Designing a minibinder against an N-acetyltransferase

The surface this binder covers is a helix and its neighbouring loops and strands on an N-acetyltransferase from Gammaproteobacteria. All structures and outcomes here are computed rather than measured, so the predicted effects on binding may be mistaken.

Target: MSSYTLRFVTFDEIYLAKSWGWLNDVEIKKLTNTPDFTQMQQRAFFDSLPRDDYKVWGMECNDFPIGVVGLKKITSSSAEYFGYIGEKNYWGKGLFTSILDFIRLEAKRLDINLIYLNVCSDNQRAIRAYQREGFIVSTQRDDLIEMTMRVA

Starting binder: SWARAIEFAGEVLAEELKDEPGAKEIVEEFARRAAKRLREFGLNTAEEAEKVVKAVVKELMEEYEEDPDIMKYLKIVYKVFMSDVKFEPA

Predicted structure:
Amino acid sequence: MSSYTLRFVTFDEIYLAKSWGWLNDVEIKKLTNTPDFTQMQQRAFFDSLPRDDYKVWGMECNDFPIGVVGLKKITSSSAEYFGYIGEKNYWGKGLFTSILDFIRLEAKRLDINLIYLNVCSDNQRAIRAYQREGFIVSTQRDDLIEMTMRVA
Amino acid sequence: SWARAIEFAGEVLAEELKDEPGAKEIVEEFARRAAKRLREFGLNTAEEAEKVVKAVVKELMEEYEEDPDIMKYLKIVYKVFMSDVKFEPA
Repeated sequence: MSSYTLRFVTFDEIYLAKSWGWLNDVEIKKLTNTPDFTQMQQRAFFDSLPRDDYKVWGMECNDFPIGVVGLKKITSSSAEYFGYIGEKNYWGKGLFTSILDFIRLEAKRLDINLIYLNVCSDNQRAIRAYQREGFIVSTQRDDLIEMTMRVA
Repeated sequence: SWARAIEFAGEVLAEELKDEPGAKEIVEEFARRAAKRLREFGLNTAEEAEKVVKAVVKELMEEYEEDPDIMKYLKIVYKVFMSDVKFEPA
């Protein structure tokens, strides 16, 4: 069985271009609750980096770009996790532990102690994966579930 | 940085409005003031950028309140740049 090794790299022009395609995929857009957006908005977002309130990385698997992960709404104590695997053939490969290990380390470097996320209530696969990693459900509102995890 | 993002978005919007008398100049002045303020005060969060966009548009609207064409362009500037600073990709 093949080993899946993740690297977390700078979110650069390659990932900007890839993320356009990934986040305009109907299934991924729905699962990530991504609103319609323009190329101008995406360019402004990219040009705004680096920022103190938003950190984002590209994810490589075996030297191939597969997705995006990050922390947004970063404060002195908390941040919101976001992420997706854009390359669908890498879904269901058990990558969540490695992704969240990276995020927990980044949270410690930022001196925050609470990570939260919002996930579509019908995305049961992601919810179960987050629960296995230590997230607990805190709130449910319509189509979204908020989950939280303490870090150190 | 948001200062860099505002400068580039300002160049694009100024070019889009180049055939409107005075529009390019007011867009460029907005971008210059906003970027300068962000850099001078070391501001680089989305919340900080939003406040600077609002403040600079307000200042320019006060300076040009007697000019209905410039006021129209400043409303476009407000809409475009508020949309940009509020966008949070997943």

Every change is in the binder. Each trial is compared with the reference, the best design so far, initially the starting binder.

Q: Binder Ala5 rests against target Ala44, Asp47 and Ser48, Phe8 against Asp47, and Phe87 against Phe37, Gln41 and Phe45. What do p.Ala5Val, p.Phe8Lys and p.Phe87Gln do together?

A: The predicted effect is strongly negative, with no reliable placement of the binder. Glutamine may suit the aromatic patch poorly, but no change is tested alone.

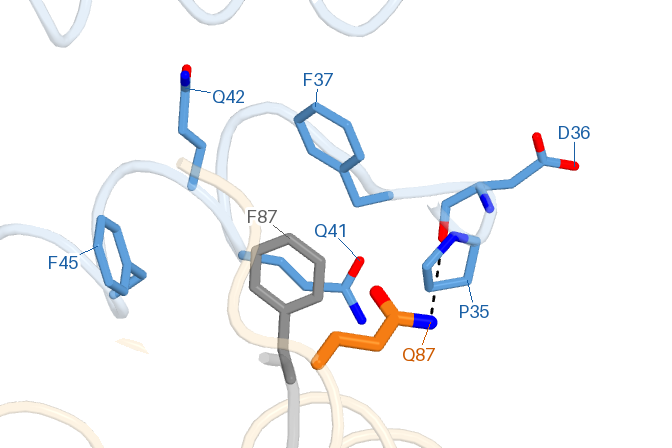
The site of p.Phe87Gln near target Phe37, Gln41 and Phe45, with the old side chain gray, the new orange and target residues blue. Dashes in these pictures mark polar contacts in a single prediction; the discussion ignores those that don't recur across predictions.

Q: Binder Arg4 grazes target Asp47, while loop residue Asn44 hydrogen-bonds to the target's Pro50 backbone and lies against Arg51. How do p.Arg4Ala and p.Asn44Ser fare?

A: They are expected to hurt badly, leaving the pose uncertain. Serine may be too short to reach Pro50, though losing arginine could also matter.

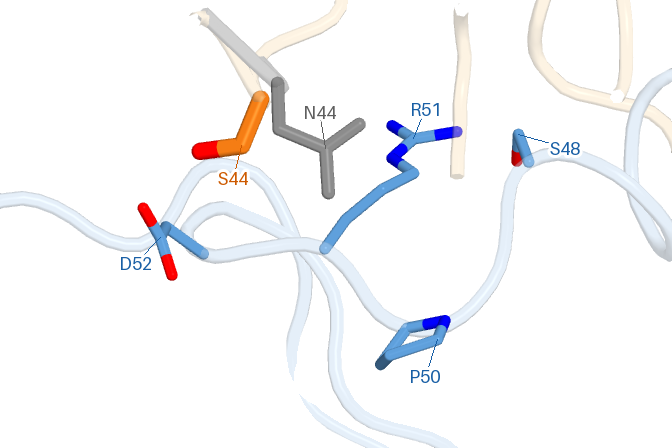
The change p.Asn44Ser, laid onto the reference pose near target Pro50 and Arg51.

Q: Binder Trp2 covers target Ser48 and Arg51, Val12 meets Met40, and Thr45 meets Asp53. What follows from p.Trp2His, p.Val12Leu and p.Thr45Arg?

A: A large negative effect is predicted, and no dependable pose emerges. Histidine's smaller ring is one possible cause.

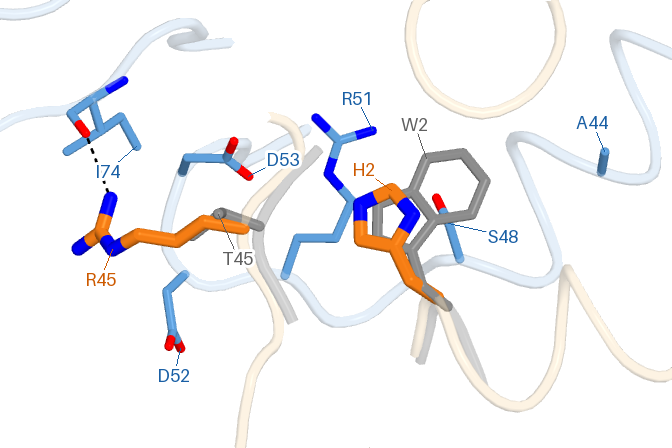
The changes p.Trp2His and p.Thr45Arg near target Ser48, Arg51 and Asp53.

Q: Binder Glu16 brushes target Met40, Ala46 hydrogen-bonds through its backbone to Asp53, and Glu88 forms a salt bridge with Lys73. What about p.Glu16Gln, p.Ala46Pro and p.Glu88Ala?

A: The set is expected to hurt greatly, and the binder has no clear position. Proline lacks a backbone NH, so it may break the bond to Asp53.

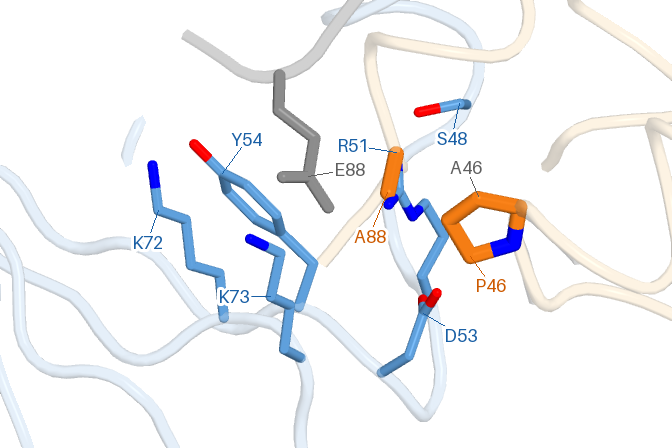
The changes p.Glu88Ala and p.Ala46Pro, laid onto the reference pose near target Lys73 and Asp53.

Q: Binder Leu17 has no lasting target contact, Glu88 pairs with target Lys73, and Pro89 touches Phe45 and Tyr54, with a backbone bond to the latter. How do p.Leu17Phe, p.Glu88Thr and p.Pro89His compare?

A: Their predicted effect is sharply negative, with the pose unresolved. Proline's rigid ring may help position the binder's tail against these aromatics.

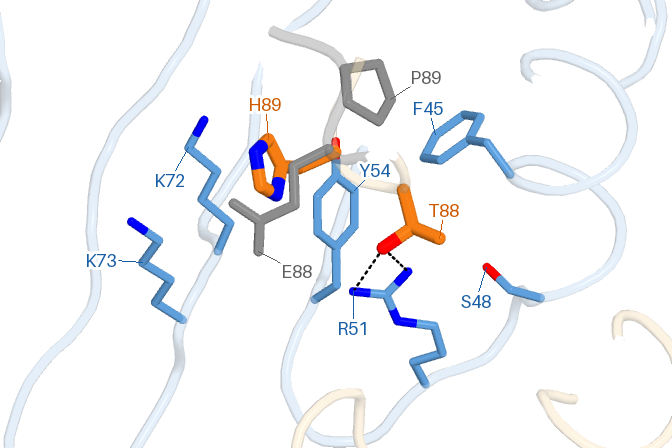
The changes p.Pro89His and p.Glu88Thr near target Phe45, Tyr54 and Lys73.

Q: Binder Asn44 contacts target Pro50 and Arg51. What does p.Asn44Asp do alone?

A: It is expected to hurt severely, giving no trustworthy pose. Aspartate keeps the size but cannot donate a side-chain hydrogen bond, which this version of the loop may need.

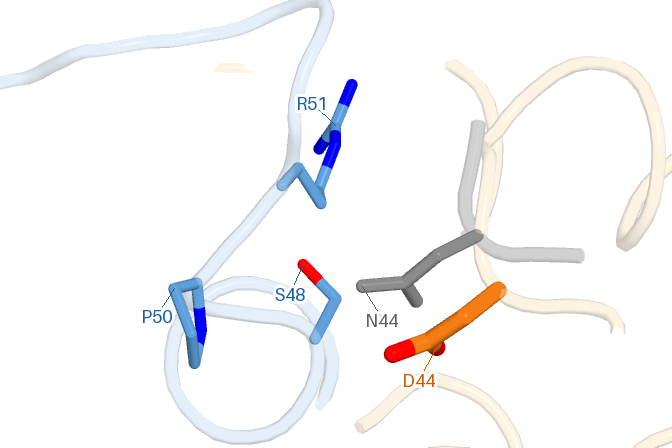
The change p.Asn44Asp near target Ser48, Pro50 and Arg51.

Q: And p.Asn44Gln, at the same position beside target Pro50 and Arg51?

A: The predicted effect is again strongly negative, with placement unclear. Glutamine keeps the amide but is longer, so reach probably matters too.

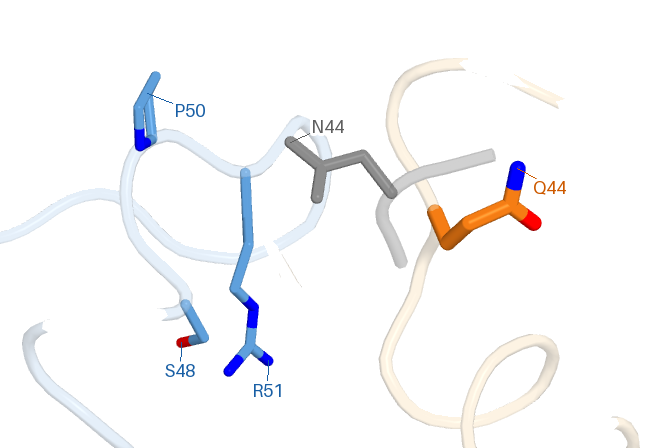
The change p.Asn44Gln near target Ser48, Pro50 and Arg51.

Q: Binder Leu43 has no stable target contact, Asn44 bonds to target Pro50, and Ala46 to Asp53. What comes of p.Leu43Ile, p.Asn44Asp and p.Ala46Ser?

A: Together they are expected to help, and all enter the reference. Ile43 grazes target Asp52, while Asp44 stays against Arg51 and gains backbone hydrogen bonds with Asp52. Ser46 keeps the Asp53 bond and adds one to Arg51, though binder Ser1 loses its bond to Leu49. Since aspartate alone scores poorly, its neighbours probably let the loop settle into a different bonding pattern.

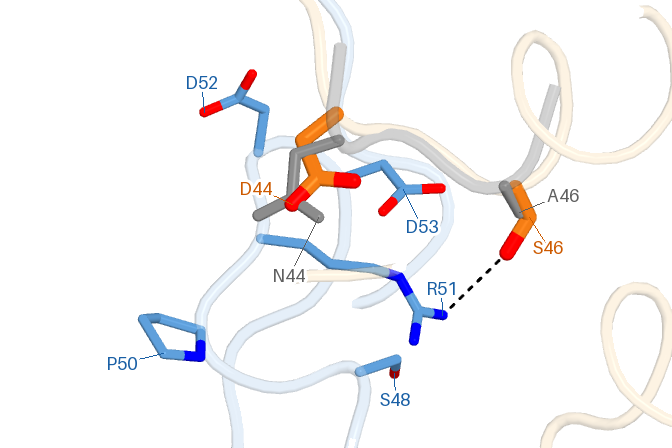
The changes p.Asn44Asp and p.Ala46Ser near target Arg51, Asp52 and Asp53.

Q: Binder Phe8 now lies against target Arg43, and terminal Ala90 only skims Leu23, Lys72 and Phe82. What do p.Phe8Arg and p.Ala90Met bring?

A: The predicted effect is positive, and both are carried forward. Arg8 meets the oppositely charged target Asp47. Met90 reaches Thr32, Phe82 and Tyr84 and makes a backbone bond to Lys72, which binder Glu88 stops touching. Charge matching and filling a largely hydrophobic pocket could both contribute.

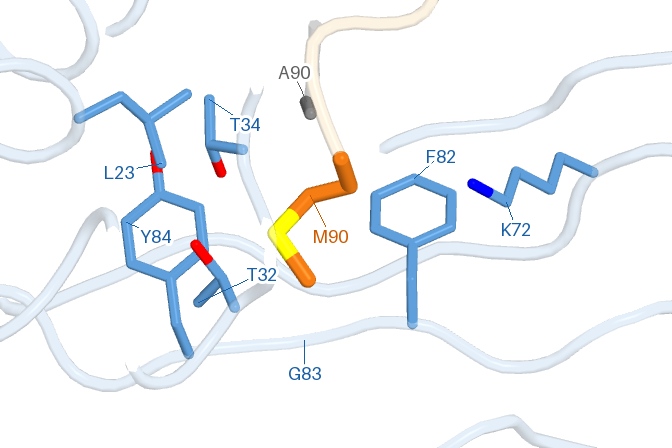
The change p.Ala90Met near target Thr32, Lys72, Phe82 and Tyr84.

Q: Binder Trp2 lies on target Ser48 and Arg51, and Gly42 is in faint contact with Asp52. What happens with p.Trp2Phe and p.Gly42Asn?

A: This pair is expected to hurt substantially. Phe2 keeps the same partners, but Asn42 has no steady one. Binder Asp44 loses a bond to Asp52, Ser46 loses its bond to Arg51, and Arg8 nears the like-charged target Arg43. Either the smaller ring or the loss of glycine's flexibility may shift the loop.

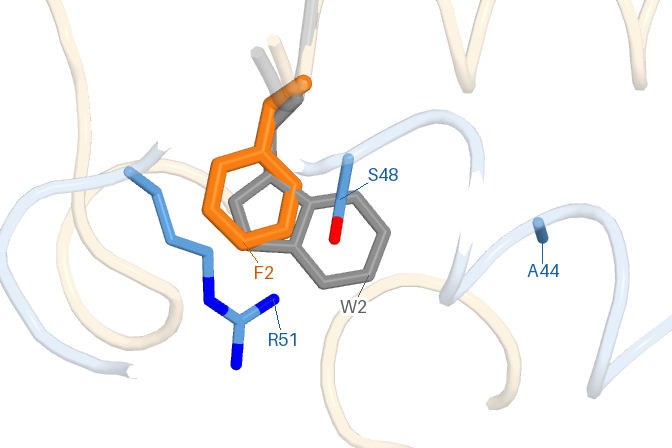
The change p.Trp2Phe near target Ala44, Ser48 and Arg51.

Q: Binder Trp2 contacts target Ser48 and Arg51, and Ser46 bonds to Arg51 and Asp53. What is the effect of p.Trp2Ser with p.Ser46Gln?

A: It is predicted to be heavily negative, without a credible pose. Both changes may disturb the hold on Arg51.

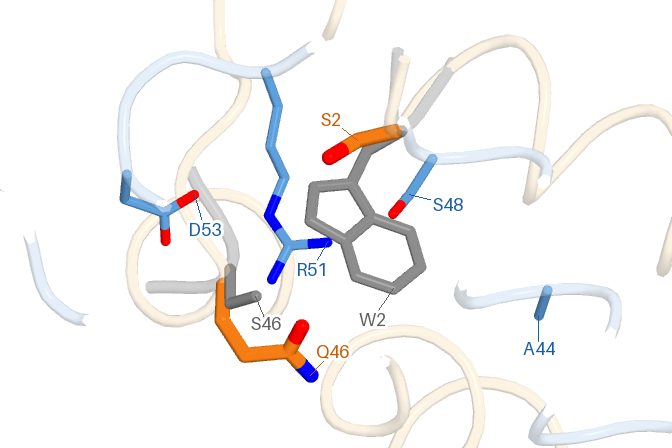
The changes p.Trp2Ser and p.Ser46Gln, laid onto the reference pose near target Ser48, Arg51 and Asp53.

Q: Asp84, in the binder's fourth helix, touches target Ala44. How does p.Asp84Leu fare?

A: It is expected to help and joins the reference. Leu84 spreads across target Met40, Gln41 and Ala44. Binder Glu88 regains Lys72, while Ser83 loses a hydrogen bond to Gln41. This mostly nonpolar helix face probably suits leucine better than a charge.

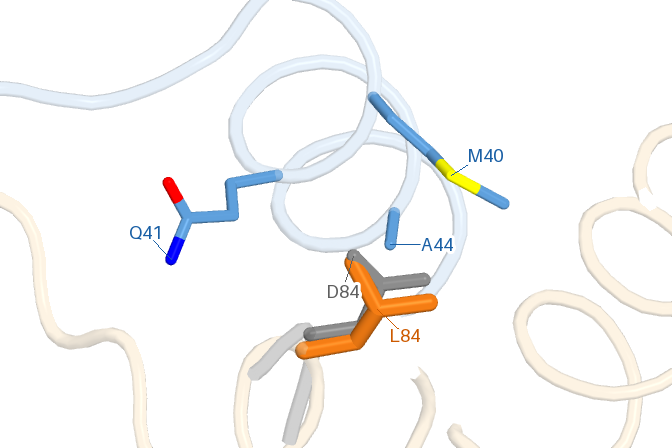
The change p.Asp84Leu near target Met40, Gln41 and Ala44.

Q: Binder Val80, in the same helix, sits against target Met40. What does p.Val80Ile do?

A: The predicted effect is about neutral, so valine stays. Ile80 still meets Met40, and binder Glu88 loses touch with Lys72. The extra carbon apparently adds little.

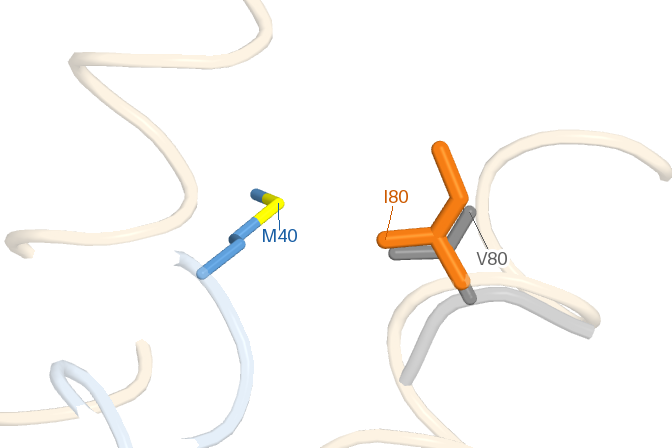
The change p.Val80Ile beside target Met40.

Q: Binder Ala5 faces target Ala44, Asp47 and Ser48, and Phe87 faces Phe37, Gln41 and Phe45. What results from p.Ala5Ile and p.Phe87Leu?

A: They are expected to hurt considerably, and the pose becomes uncertain. Branching may crowd position 5, or position 87 may need a ring. As in the first trial, these explanations cannot be separated.

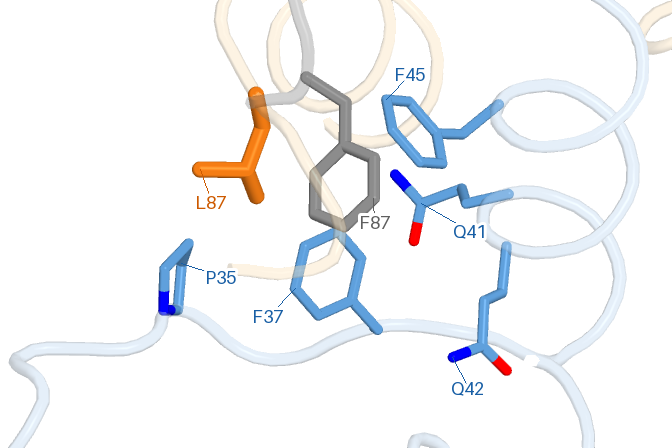
The change p.Phe87Leu near target Phe37, Gln41 and Phe45.

Q: Binder Arg4 brushes target Asp47 and Leu49, while Glu88 touches Lys72 and pairs with Lys73. What about p.Arg4Tyr and p.Glu88Ala?

A: Little change is predicted, and the reference stands. Tyr4 rests on target Asp47 and Ala88 on Tyr54. The Lys73 salt bridge disappears, as does one between binder Arg8 and Asp47. These bridges may be dispensable, or the new packing may offset their loss.

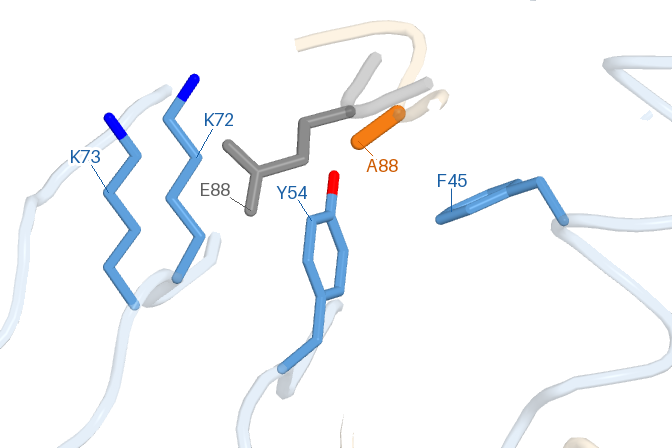
The change p.Glu88Ala near target Tyr54, Lys72 and Lys73.

The best design carries p.Phe8Arg, p.Leu43Ile, p.Asn44Asp, p.Ala46Ser, p.Asp84Leu and p.Ala90Met. It is predicted to be far better than the start, with a confidently modelled interface.

Final binder: SWARAIERAGEVLAEELKDEPGAKEIVEEFARRAAKRLREFGIDTSEEAEKVVKAVVKELMEEYEEDPDIMKYLKIVYKVFMSLVKFEPM

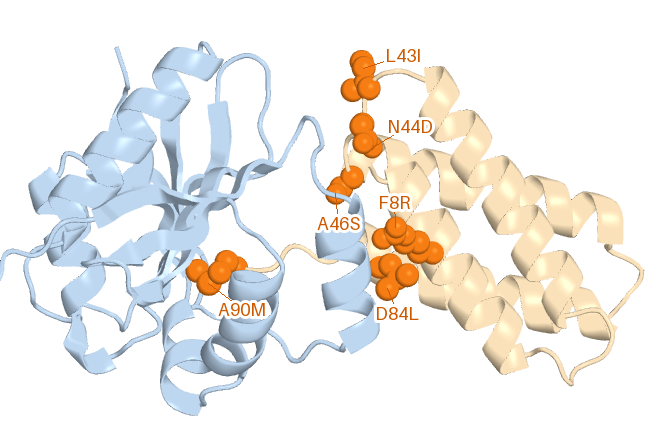
The final complex, with the target pale blue, the binder pale orange and changed side chains as orange spheres.

The predictions favor nonpolar packing from the binder's far end: leucine at 84 against target Met40 and Ala44, phenylalanine at 87 against Phe37 and Phe45, proline at 89 beside Phe45, and methionine at 90 by Phe82 and Tyr84. In the first helix, they favor tryptophan at 2 over target Arg51, a small residue at 5, and arginine at 8 facing Asp47. In the middle, they favor binder Ile43, Asp44 and Ser46 as a set, with hydrogen bonds to the target's Arg51 to Asp53 stretch.

They argue against a negative charge at binder position 84 and against replacing Asn44 on its own. More tentatively, because these changes come only in groups, they disfavor shrinking Trp2, enlarging Ala5, removing the ring of Phe87, or putting proline or glutamine at 46.